Learning what a DUF488 domain-containing protein asks of a minibinder

The target is a DUF488 domain-containing protein from Magnetospirillum sp. ME-1, and the sequence shown may be only one domain of it.

Target sequence: MLTASWYTKLPDTCQVIGISRGTPRGMAKGYRQYKALAPGPWFRTANEEEYIERYFGEILGRLDPVQVVADLMSMAGGKTPTLVCYERPGGADWCHRAMVSLWLQQHLGIEVPEYGHDGFGLGHVMLPPLLRG

Starting binder design: GKDKDFFKNMSDEELEVFAEKYAKVIEAWQKKNPGKLITSEDLFEVLQAAADEGAPDSAKKAVLAGLFFGKNKEEAKAITLEELKKLQ

Predicted complex (target, then binder):
């Protein structure tokens, strides 16, 4: 299982699964969406601290992590589930996909790194700075 | 598919047969990979081995729950069986 940006060039071994509220305009077909992991309507206006609190509490706190993994594995159809949102690695941006990586590490002990990077969970490249400490 | 009804009308004894089969798959993986952090490839391996034992798609959560939380075959079986009962 991996995370990536919508704009990352991924190999055919990856199944793109969108976890943003929307999808890029003109995106080629073949992607799936798992909207249960999308942020709430507050995502546009929340600061980092509020975003972290609301995403863990309202989104992840209402989900069964085993059911989420089962759903994602089914959607992937034998490919690697790759959870995507808009933010690109290598800048100052962070993304809720890194909070999913942390959540799955904490609850289930599984590794979910960003494509092309080694870190996962607390070491995930897209992790919110406030969670790094 | 439409395999969510696969377990619906089974007796407790019939469910236990399936839970035993899935627990054996989990135990085989655990013995091969002691203390290993679970990767996507490991999840596919366990789920494919369960599918080879006749696990429908609806059993995936039950198999994974046994894998993540079962410390041995007996615990994996108990956890998997509890999840299979929820499919009735």
């Amino acid at each position: 299982m991996l995370t990536a940006s919508w704009y990352t060039k991924l190999p055919d071994t990856c199944q793109v699964i969108g976890i943003s509220r929307g999808t890029p305009r003109g995106m080629a077909k073949g992607y799936r969406q798992y909207k249960a992991l999308a942020p709430g309507p507050w995502f546009r206006t929340a600061n980092e601290e509020e975003y972290i609190e609301r995403y863990f509490g309202e989104i992840l706190g209402r989900l069964d992590p085993v059911q989420v993994v089962a759903d994602l594995m089914s959607m992937a159809g034998g490919k690697t589930p790759t959870l995507v949102c808009y933010e690109r690695p290598g800048g100052a941006d962070w993304c809720h996909r890194a909070m999913v990586s942390l959540w799955l590490q904490q609850h289930l002990g599984i590794e979910v790194p960003e494509y092309g990077h080694d870190g996962f969970g607390l070491g995930h490249v897209m992790l919110p700075p406030l969670l790094r400490g | 598919g439409k395999d969510k009804d696969f377990f619906k009308n089974m007796s407790d004894e019939e469910l236990e047969v399936f839970a035993e089969k899935y627990a054996k798959v989990i135990e085989a993986w655990q013995k091969k990979n002691p203390g290993k952090l679970i990767t996507s490839e490991d999840l596919f391996e366990v789920l494919q081995a369960a599918a080879d034992e006749g696990a429908p798609d609806s059993a995936k959560k039950a198999v994974l729950a046994g894998l993540f939380f079962g410390k041995n075959k007996e615990e994996a079986k108990a956890i998997t069986l509890e999840e299979l009962k929820k499919l009735q």

Every structure and every binding verdict below is computed from a modelled interface; none is measured.

Q: True or false: compared with the incumbent (the best design so far, here the starting design), F44→L + K61→A changes binding to the target very little.

A: False; binding is predicted to deteriorate, though not drastically. F44 sits on the binder's second helix, where its ring lies against target residues M73, G78, K79 and P81. L44 keeps only M73 and G78. On the third helix, K61 forms a salt bridge with the target's D64 and rests on V66 and Q67; A61 has only faint contact there. A likely reason is that both new side chains are smaller, and alanine has no charge to offer D64. The two losses come together, so neither can be blamed alone. The starting design remains the incumbent.

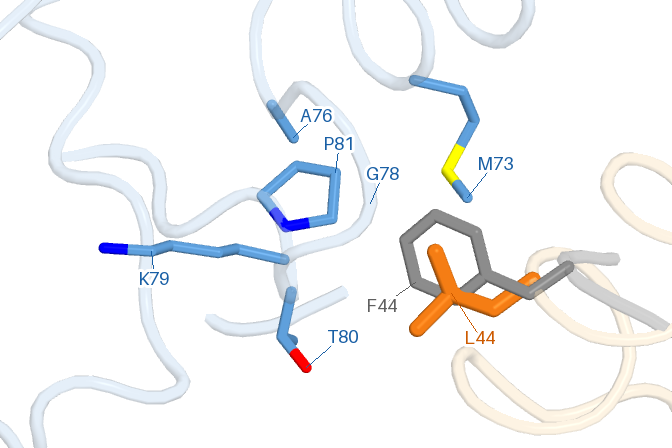
F44→L in close-up, with the old side chain in gray, the new one in orange and target residues M73, A76, G78, K79, T80 and P81 in blue. Only one of the repeated predictions is pictured each time, with dashes for its possible hydrogen bonds; only those that persist from model to model count as bonds in the text.

Q: How would you describe the impact of S40→Q + L43→S on binding?

A: Strongly negative, most likely. Both residues are on the binder's second helix. In the incumbent, the S40 side chain hydrogen-bonds to the backbone of the target's M1, and L43 lies against the target's M73. For this mutant the model finds no placement it trusts, so the new contacts can't be read. One plausible factor is that serine at 43 is small and polar where leucine offers M73 a greasy surface. The incumbent is unchanged.

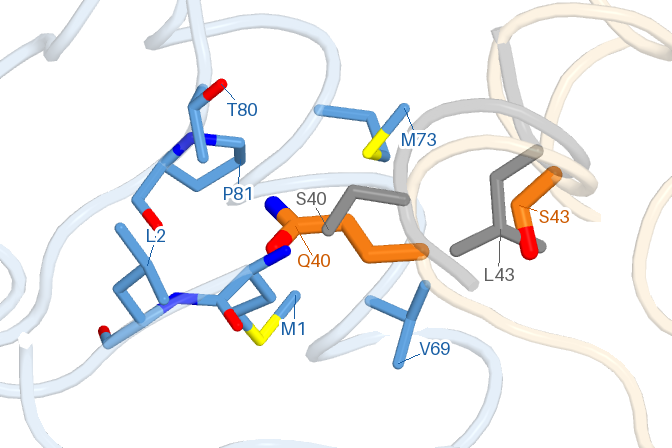
S40→Q and L43→S, with the mutant laid onto the earlier design's pose, near target residues M1, L2, V69, M73, T80 and P81.

Q: Should S40→F + L43→Y be considered a gain-of-binding mutant?

A: No, it is predicted to lose binding, and by a wide margin. The same two positions now receive large aromatic side chains, and again no reliable pose emerges. The old contacts at stake are S40's hydrogen bond to the backbone of the target's M1 and L43's contact with the target's M73. Phenylalanine has no polar group in its side chain, so it cannot replace the serine's hydrogen bond, which may be part of the problem. The incumbent stands.

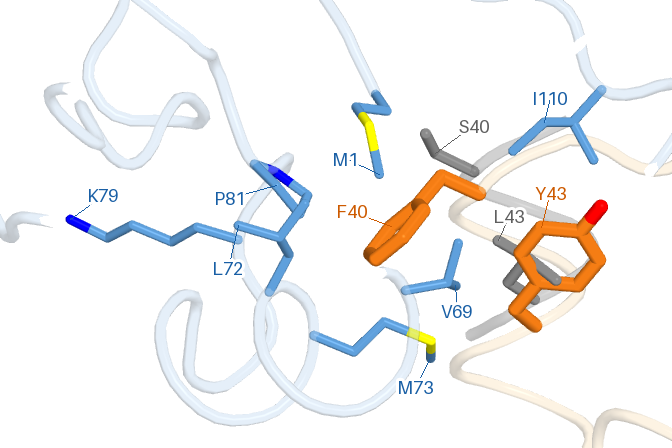
S40→F and L43→Y in close-up, with target residues M1, V69, L72, M73, K79, P81 and I110.

Q: Relative to the incumbent, would T39→K + F69→L be expected to raise or lower binding to the target?

A: Lower it, most likely, and by a lot. T39, in the loop before the second helix, only grazes the target's E111; K39 makes fuller contact with that oppositely charged residue. F69, on the third helix, rests on the target's V66 and L108, and L69 touches both more lightly. Neighbouring F68 on the binder trades V66 for V69. These shifts are modest, and the contacts don't explain so large a predicted drop. Neither replacement is kept.

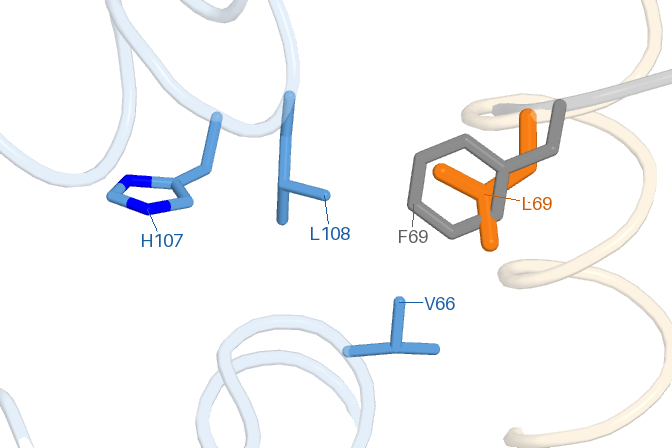
F69→L in close-up, with target residues V66, H107 and L108.

Q: True or false: compared with the incumbent, F68→Y + F69→L changes binding to the target very little.

A: False; binding is predicted to deteriorate severely. These neighbours on the binder's third helix both face the target's V66 and L108, and F68 also reaches I110. The mutant has no dependable modelled pose, so its contacts are unknown. Tyrosine differs from phenylalanine by one hydroxyl, and that polar group may sit poorly among such greasy target residues. The pairing leaves the share of each replacement open, and the incumbent is retained.

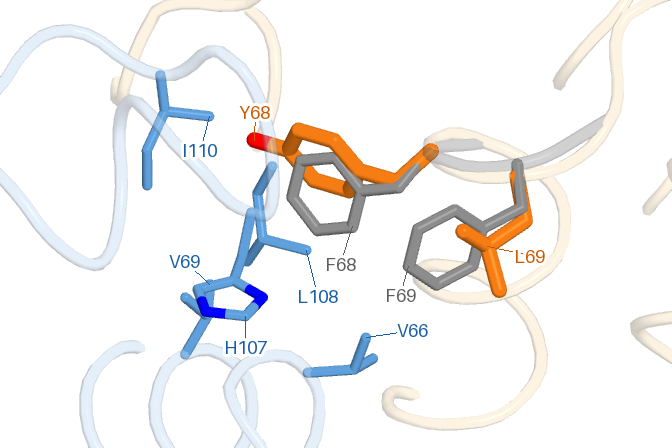
F68→Y and F69→L, with the mutant laid onto the earlier design's pose, near target residues V66, V69, H107, L108 and I110.

Q: How would you describe the impact of L37→F + L64→Q on binding?

A: Strongly negative, most likely. L37 is a loop residue touching the target's E111, while L64, on the third helix, lies against the target's V69 and A70. Once more the model can't settle on where the mutant sits. Glutamine is polar, so it is probably a poor match for V69 and A70, but this mutant doesn't show how much phenylalanine at 37 contributes. The starting design is still the incumbent.

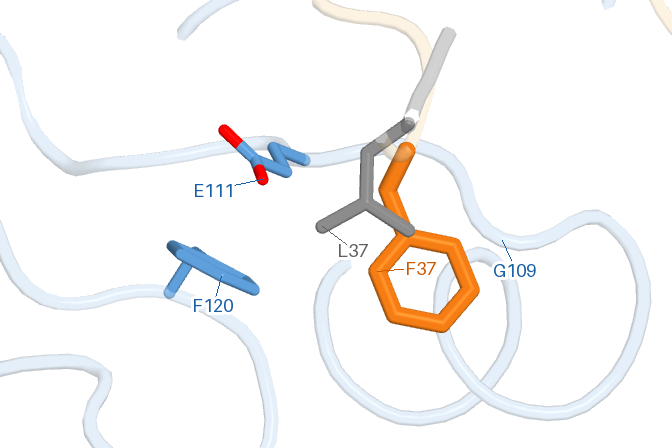
L37→F in close-up, with target residues G109, E111 and F120.

Q: Should I38→W + F44→W be considered a gain-of-binding mutant?

A: Yes, it is predicted to gain binding. I38, in the loop, touches the target's I110 and shares a backbone-to-backbone hydrogen bond with E111. W38 keeps that bond, adds another to G109 and lies against G109 instead of I110. On the second helix, W44 holds on to the target's M73 and G78 and picks up G77, while letting go of K79 and P81. The binder's L37 also gains contact with G109. Tryptophan's broad aromatic surface may suit this region, though the two replacements aren't separated. Both carry forward, and this mutant becomes the incumbent.

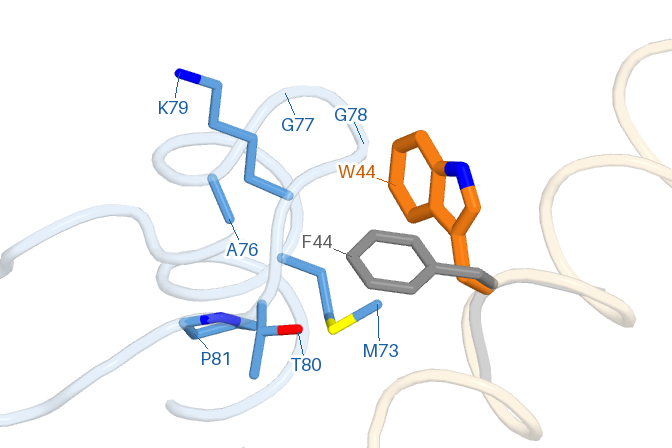
F44→W in close-up, with target residues M73, A76, G77, G78, K79, T80 and P81.

Q: Relative to the new incumbent, would L43→E + F69→M be expected to raise or lower binding to the target?

A: Lower it, most likely, and heavily. L43 meets the target's M73, and F69 meets V66 and L108. With both replaced, the modelled complex has no trustworthy arrangement. Glutamate puts a negative charge where leucine had matched a nonpolar methionine, a probable cost. Methionine at 69 is still nonpolar, and its effect can't be judged from this pair. The incumbent, with W38 and W44, is unchanged.

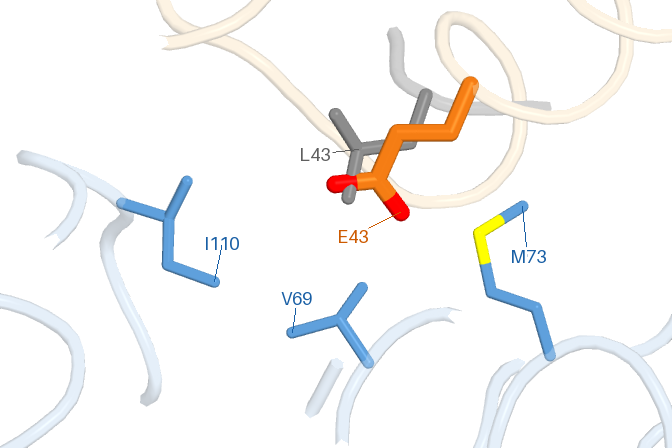
L43→E in close-up, with target residues V69, M73 and I110.

Q: True or false: compared with the incumbent, L37→H + L64→K changes binding to the target very little.

A: False; binding is predicted to deteriorate sharply. In the incumbent, loop residue L37 touches the target's G109, E111 and F120, and L64 on the third helix covers V69 and A70. The mutant yields no pose worth reading. Lysine's charge is likely to be unwelcome beside V69 and A70, which offer it no partner in their side chains. Histidine's part remains unresolved. Neither replacement is adopted.

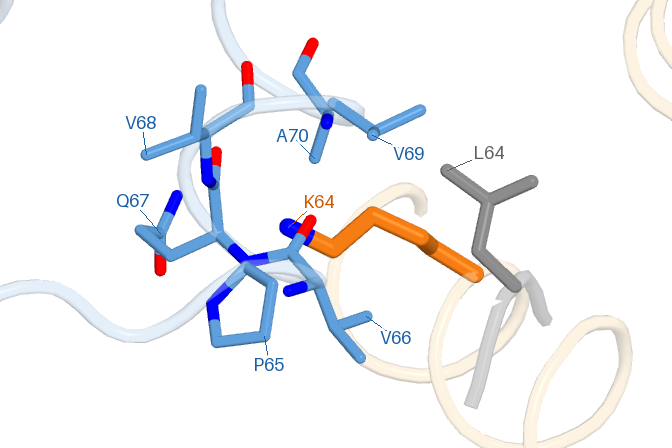
L64→K, with the mutant laid onto the earlier design's pose, near target residues P65, V66, Q67, V68, V69 and A70.

Q: How would you describe the impact of L37→R + L43→F on binding?

A: Strongly negative, most likely, even though one contact patch grows. F43 reaches the target's V69 and I110 as well as M73, which L43 already touched. R37, however, keeps only E111 and gives up G109 and F120. The binder's W38 also loses its backbone hydrogen bond with the target's G109. Arginine's charge suits E111 but not the greasy F120, which may be why the exchange is a poor one. The incumbent holds its place.

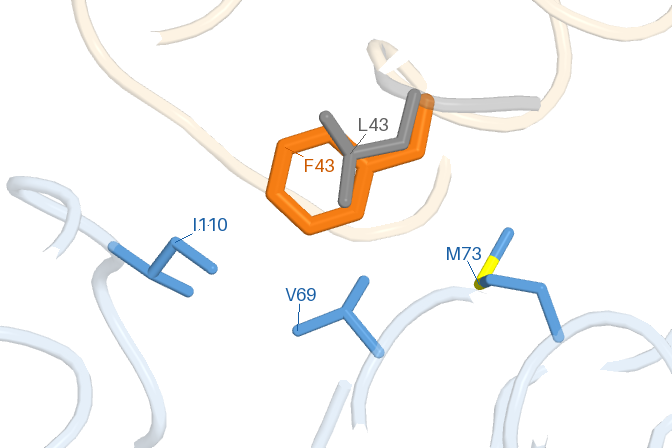
L43→F in close-up, with target residues V69, M73 and I110.

Q: Should W38→N + F69→S be considered a gain-of-binding mutant?

A: No, it is predicted to lose binding, though less drastically than the mutant before it. N38 keeps the backbone hydrogen bond with the target's E111 but loses the one with G109. S69 has no lasting contact, where F69 had V66 and L108. Nearby, the binder's L37 lets go of G109, E111 and F120. Both new side chains are smaller and more polar, so they probably cover less of the target's nonpolar surface. The incumbent stays.

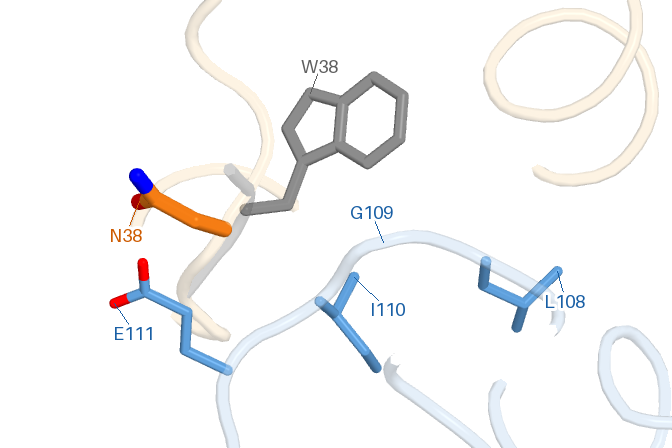
W38→N in close-up, with target residues L108, G109, I110 and E111.

Q: Relative to the incumbent, would L37→Q + W38→V be expected to raise or lower binding to the target?

A: Lower it, most likely, by a clear but not extreme amount. Q37 brushes the target's G109 and E111 and loses F120. V38 has only slight contact with G109 and I110, and both of W38's backbone hydrogen bonds, to G109 and E111, disappear. A new contact between the binder's K61 and the target's V66 doesn't make up for this. Valine is much smaller than tryptophan, which may leave the loop less firmly held. Neither replacement is kept.

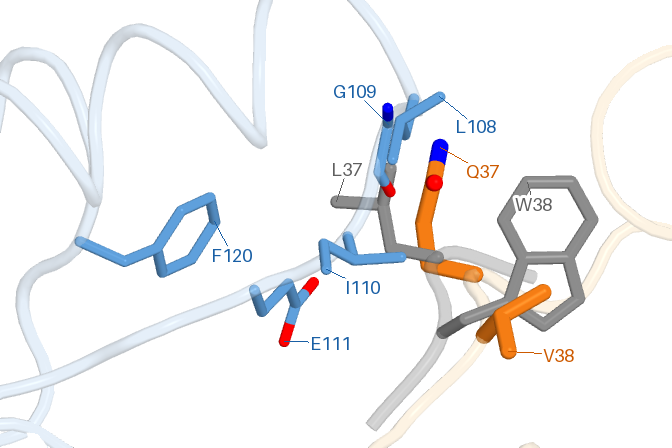
L37→Q and W38→V in close-up, with target residues L108, G109, I110, E111 and F120.

Q: True or false: compared with the incumbent, S40→P + L64→M changes binding to the target very little.

A: False; binding is predicted to deteriorate greatly. S40's side chain hydrogen-bonds to the backbone of the target's M1, and the residue also touches M73. L64 rests on V69 and A70. The model offers no confident view of the mutant. Proline's side chain can't form a hydrogen bond, a likely handicap at 40. Methionine at 64 remains nonpolar, so its role is harder to guess. The incumbent survives.

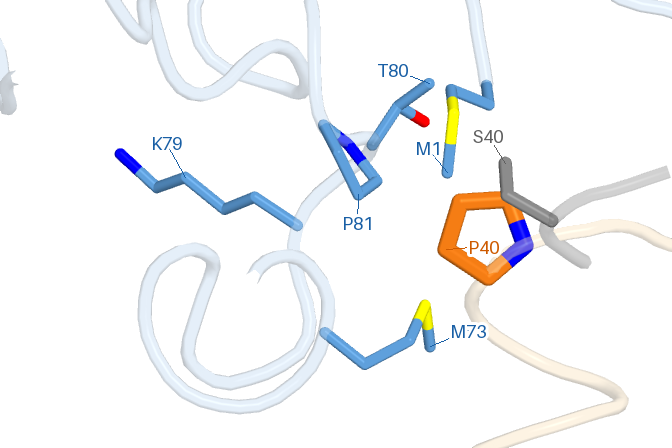
S40→P in close-up, with target residues M1, M73, K79, T80 and P81.

Q: How would you describe the impact of K60→R + F69→L on binding?

A: Positive, most likely. The edited residues themselves don't show why. R60, on the third helix, only skims the target's S74, losing K60's light touch on A70, and L69 contacts V66 and L108 more weakly than F69 did. The improvement appears next door, where the binder's K61 gains a hydrogen bond to the target's Q67 and contact with A70. That may be the source of the gain, but it is an inference. F69→L also appears in two mutants predicted to be far worse, so its effect seems to depend on its company. Both replacements carry forward into a new incumbent.

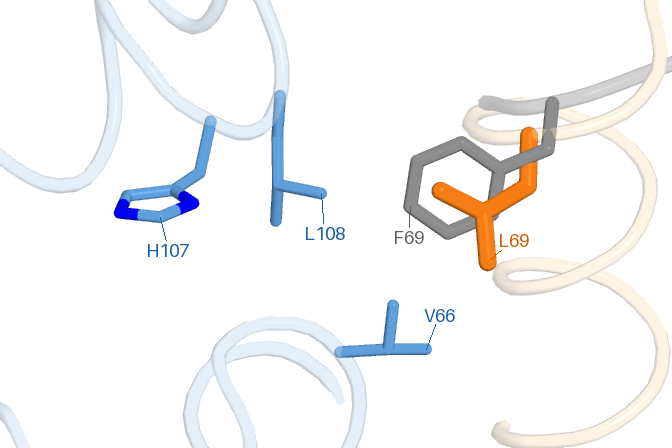
F69→L in close-up, with target residues V66, H107 and L108.

Q: Should W29→Y + L37→Y be considered a gain-of-binding mutant?

A: Yes, it is predicted to gain binding over the incumbent. Position 29, on the binder's first helix, has no steady contact with the target before or after. In the loop, Y37 keeps the target's G109, E111 and F120 and adds Q105, while the binder's S40 loses its contact with M73. Tyrosine is larger than leucine and has both an aromatic ring and a polar hydroxyl, which may suit this mixed patch. The contacts point towards 37, but no mutant tests it alone. Both replacements stay, giving another new incumbent.

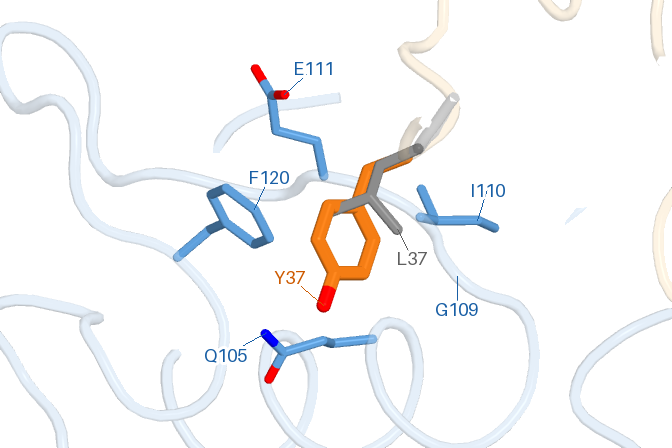
L37→Y in close-up, with target residues Q105, G109, I110, E111 and F120.

Q: Relative to this incumbent, would Y37→E + W44→R be expected to raise or lower binding to the target?

A: Lower it, most likely, and by a large margin. E37 still touches the target's G109, E111 and F120 but loses Q105, and it places a negative charge close to the negative E111. R44 has only weak contact with M73 and G78, giving up G77 and the side-chain hydrogen bond that W44 makes to the backbone of K79. Repulsion between like charges at 37 is a probable contributor, alongside the losses at 44. The incumbent remains as it was.

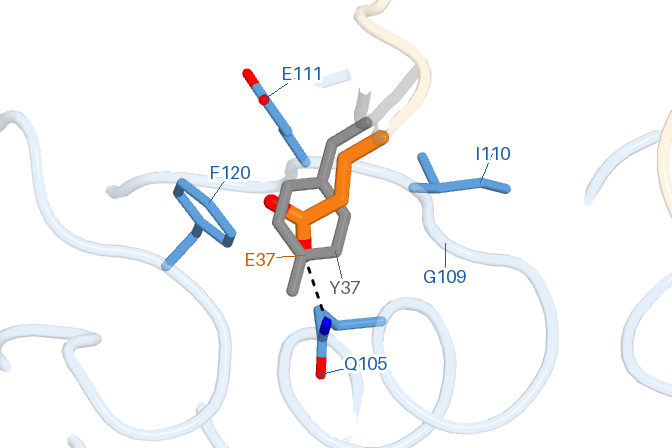
Y37→E in close-up, with target residues Q105, G109, I110, E111 and F120.

The best design overall is therefore the one carrying W29→Y, L37→Y, I38→W, F44→W, K60→R and F69→L, and its binding is predicted to be far better than that of the starting design.

Final binder design: GKDKDFFKNMSDEELEVFAEKYAKVIEAYQKKNPGKYWTSEDLWEVLQAAADEGAPDSARKAVLAGLFLGKNKEEAKAITLEELKKLQ

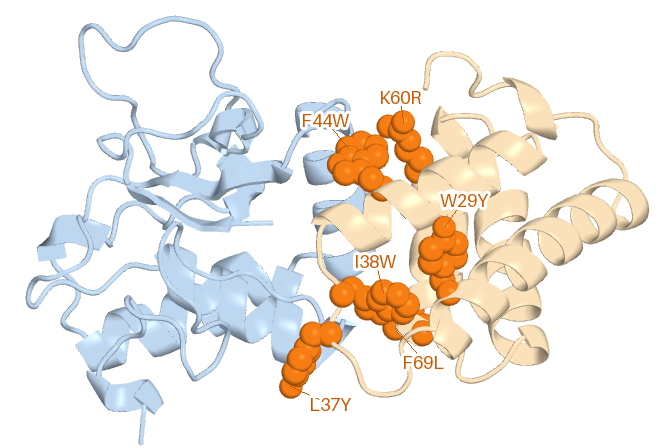
The whole final complex, with the target in pale blue, the binder in pale orange and the side chains that differ from the start as orange spheres.

What does this target want from a binder? The predictions favor broad aromatic side chains at binder positions 37, 38 and 44: tyrosine against the target's Q105, G109, E111 and F120, and tryptophans around G109 and the M73 to K79 stretch. Aromaticity alone is no guarantee, since L37→F appears in a mutant predicted to do far worse. Histidine, arginine, glutamine and glutamate at 37 also appear only in losing mutants. At 38, asparagine and valine each come with lost backbone hydrogen bonds.

Position 40 favors a small serine that can hydrogen-bond to the backbone of M1. Positions 43 and 64 favor leucine, facing M73 and the V69 and A70 patch; every replacement tried at either one comes with a large predicted loss. Phenylalanine at 68 suits the greasy surface of V69, L108 and I110, and K61 is best kept for its charge pairing with D64. Position 69 is more tolerant: leucine is found in both winning and losing mutants.

What to avoid, then, is polar or charged side chains against the greasy patches, negative charge near E111, and shrinking the residues that cover the surface. Most of these lessons come from paired replacements, so they are best held as leanings, not rules.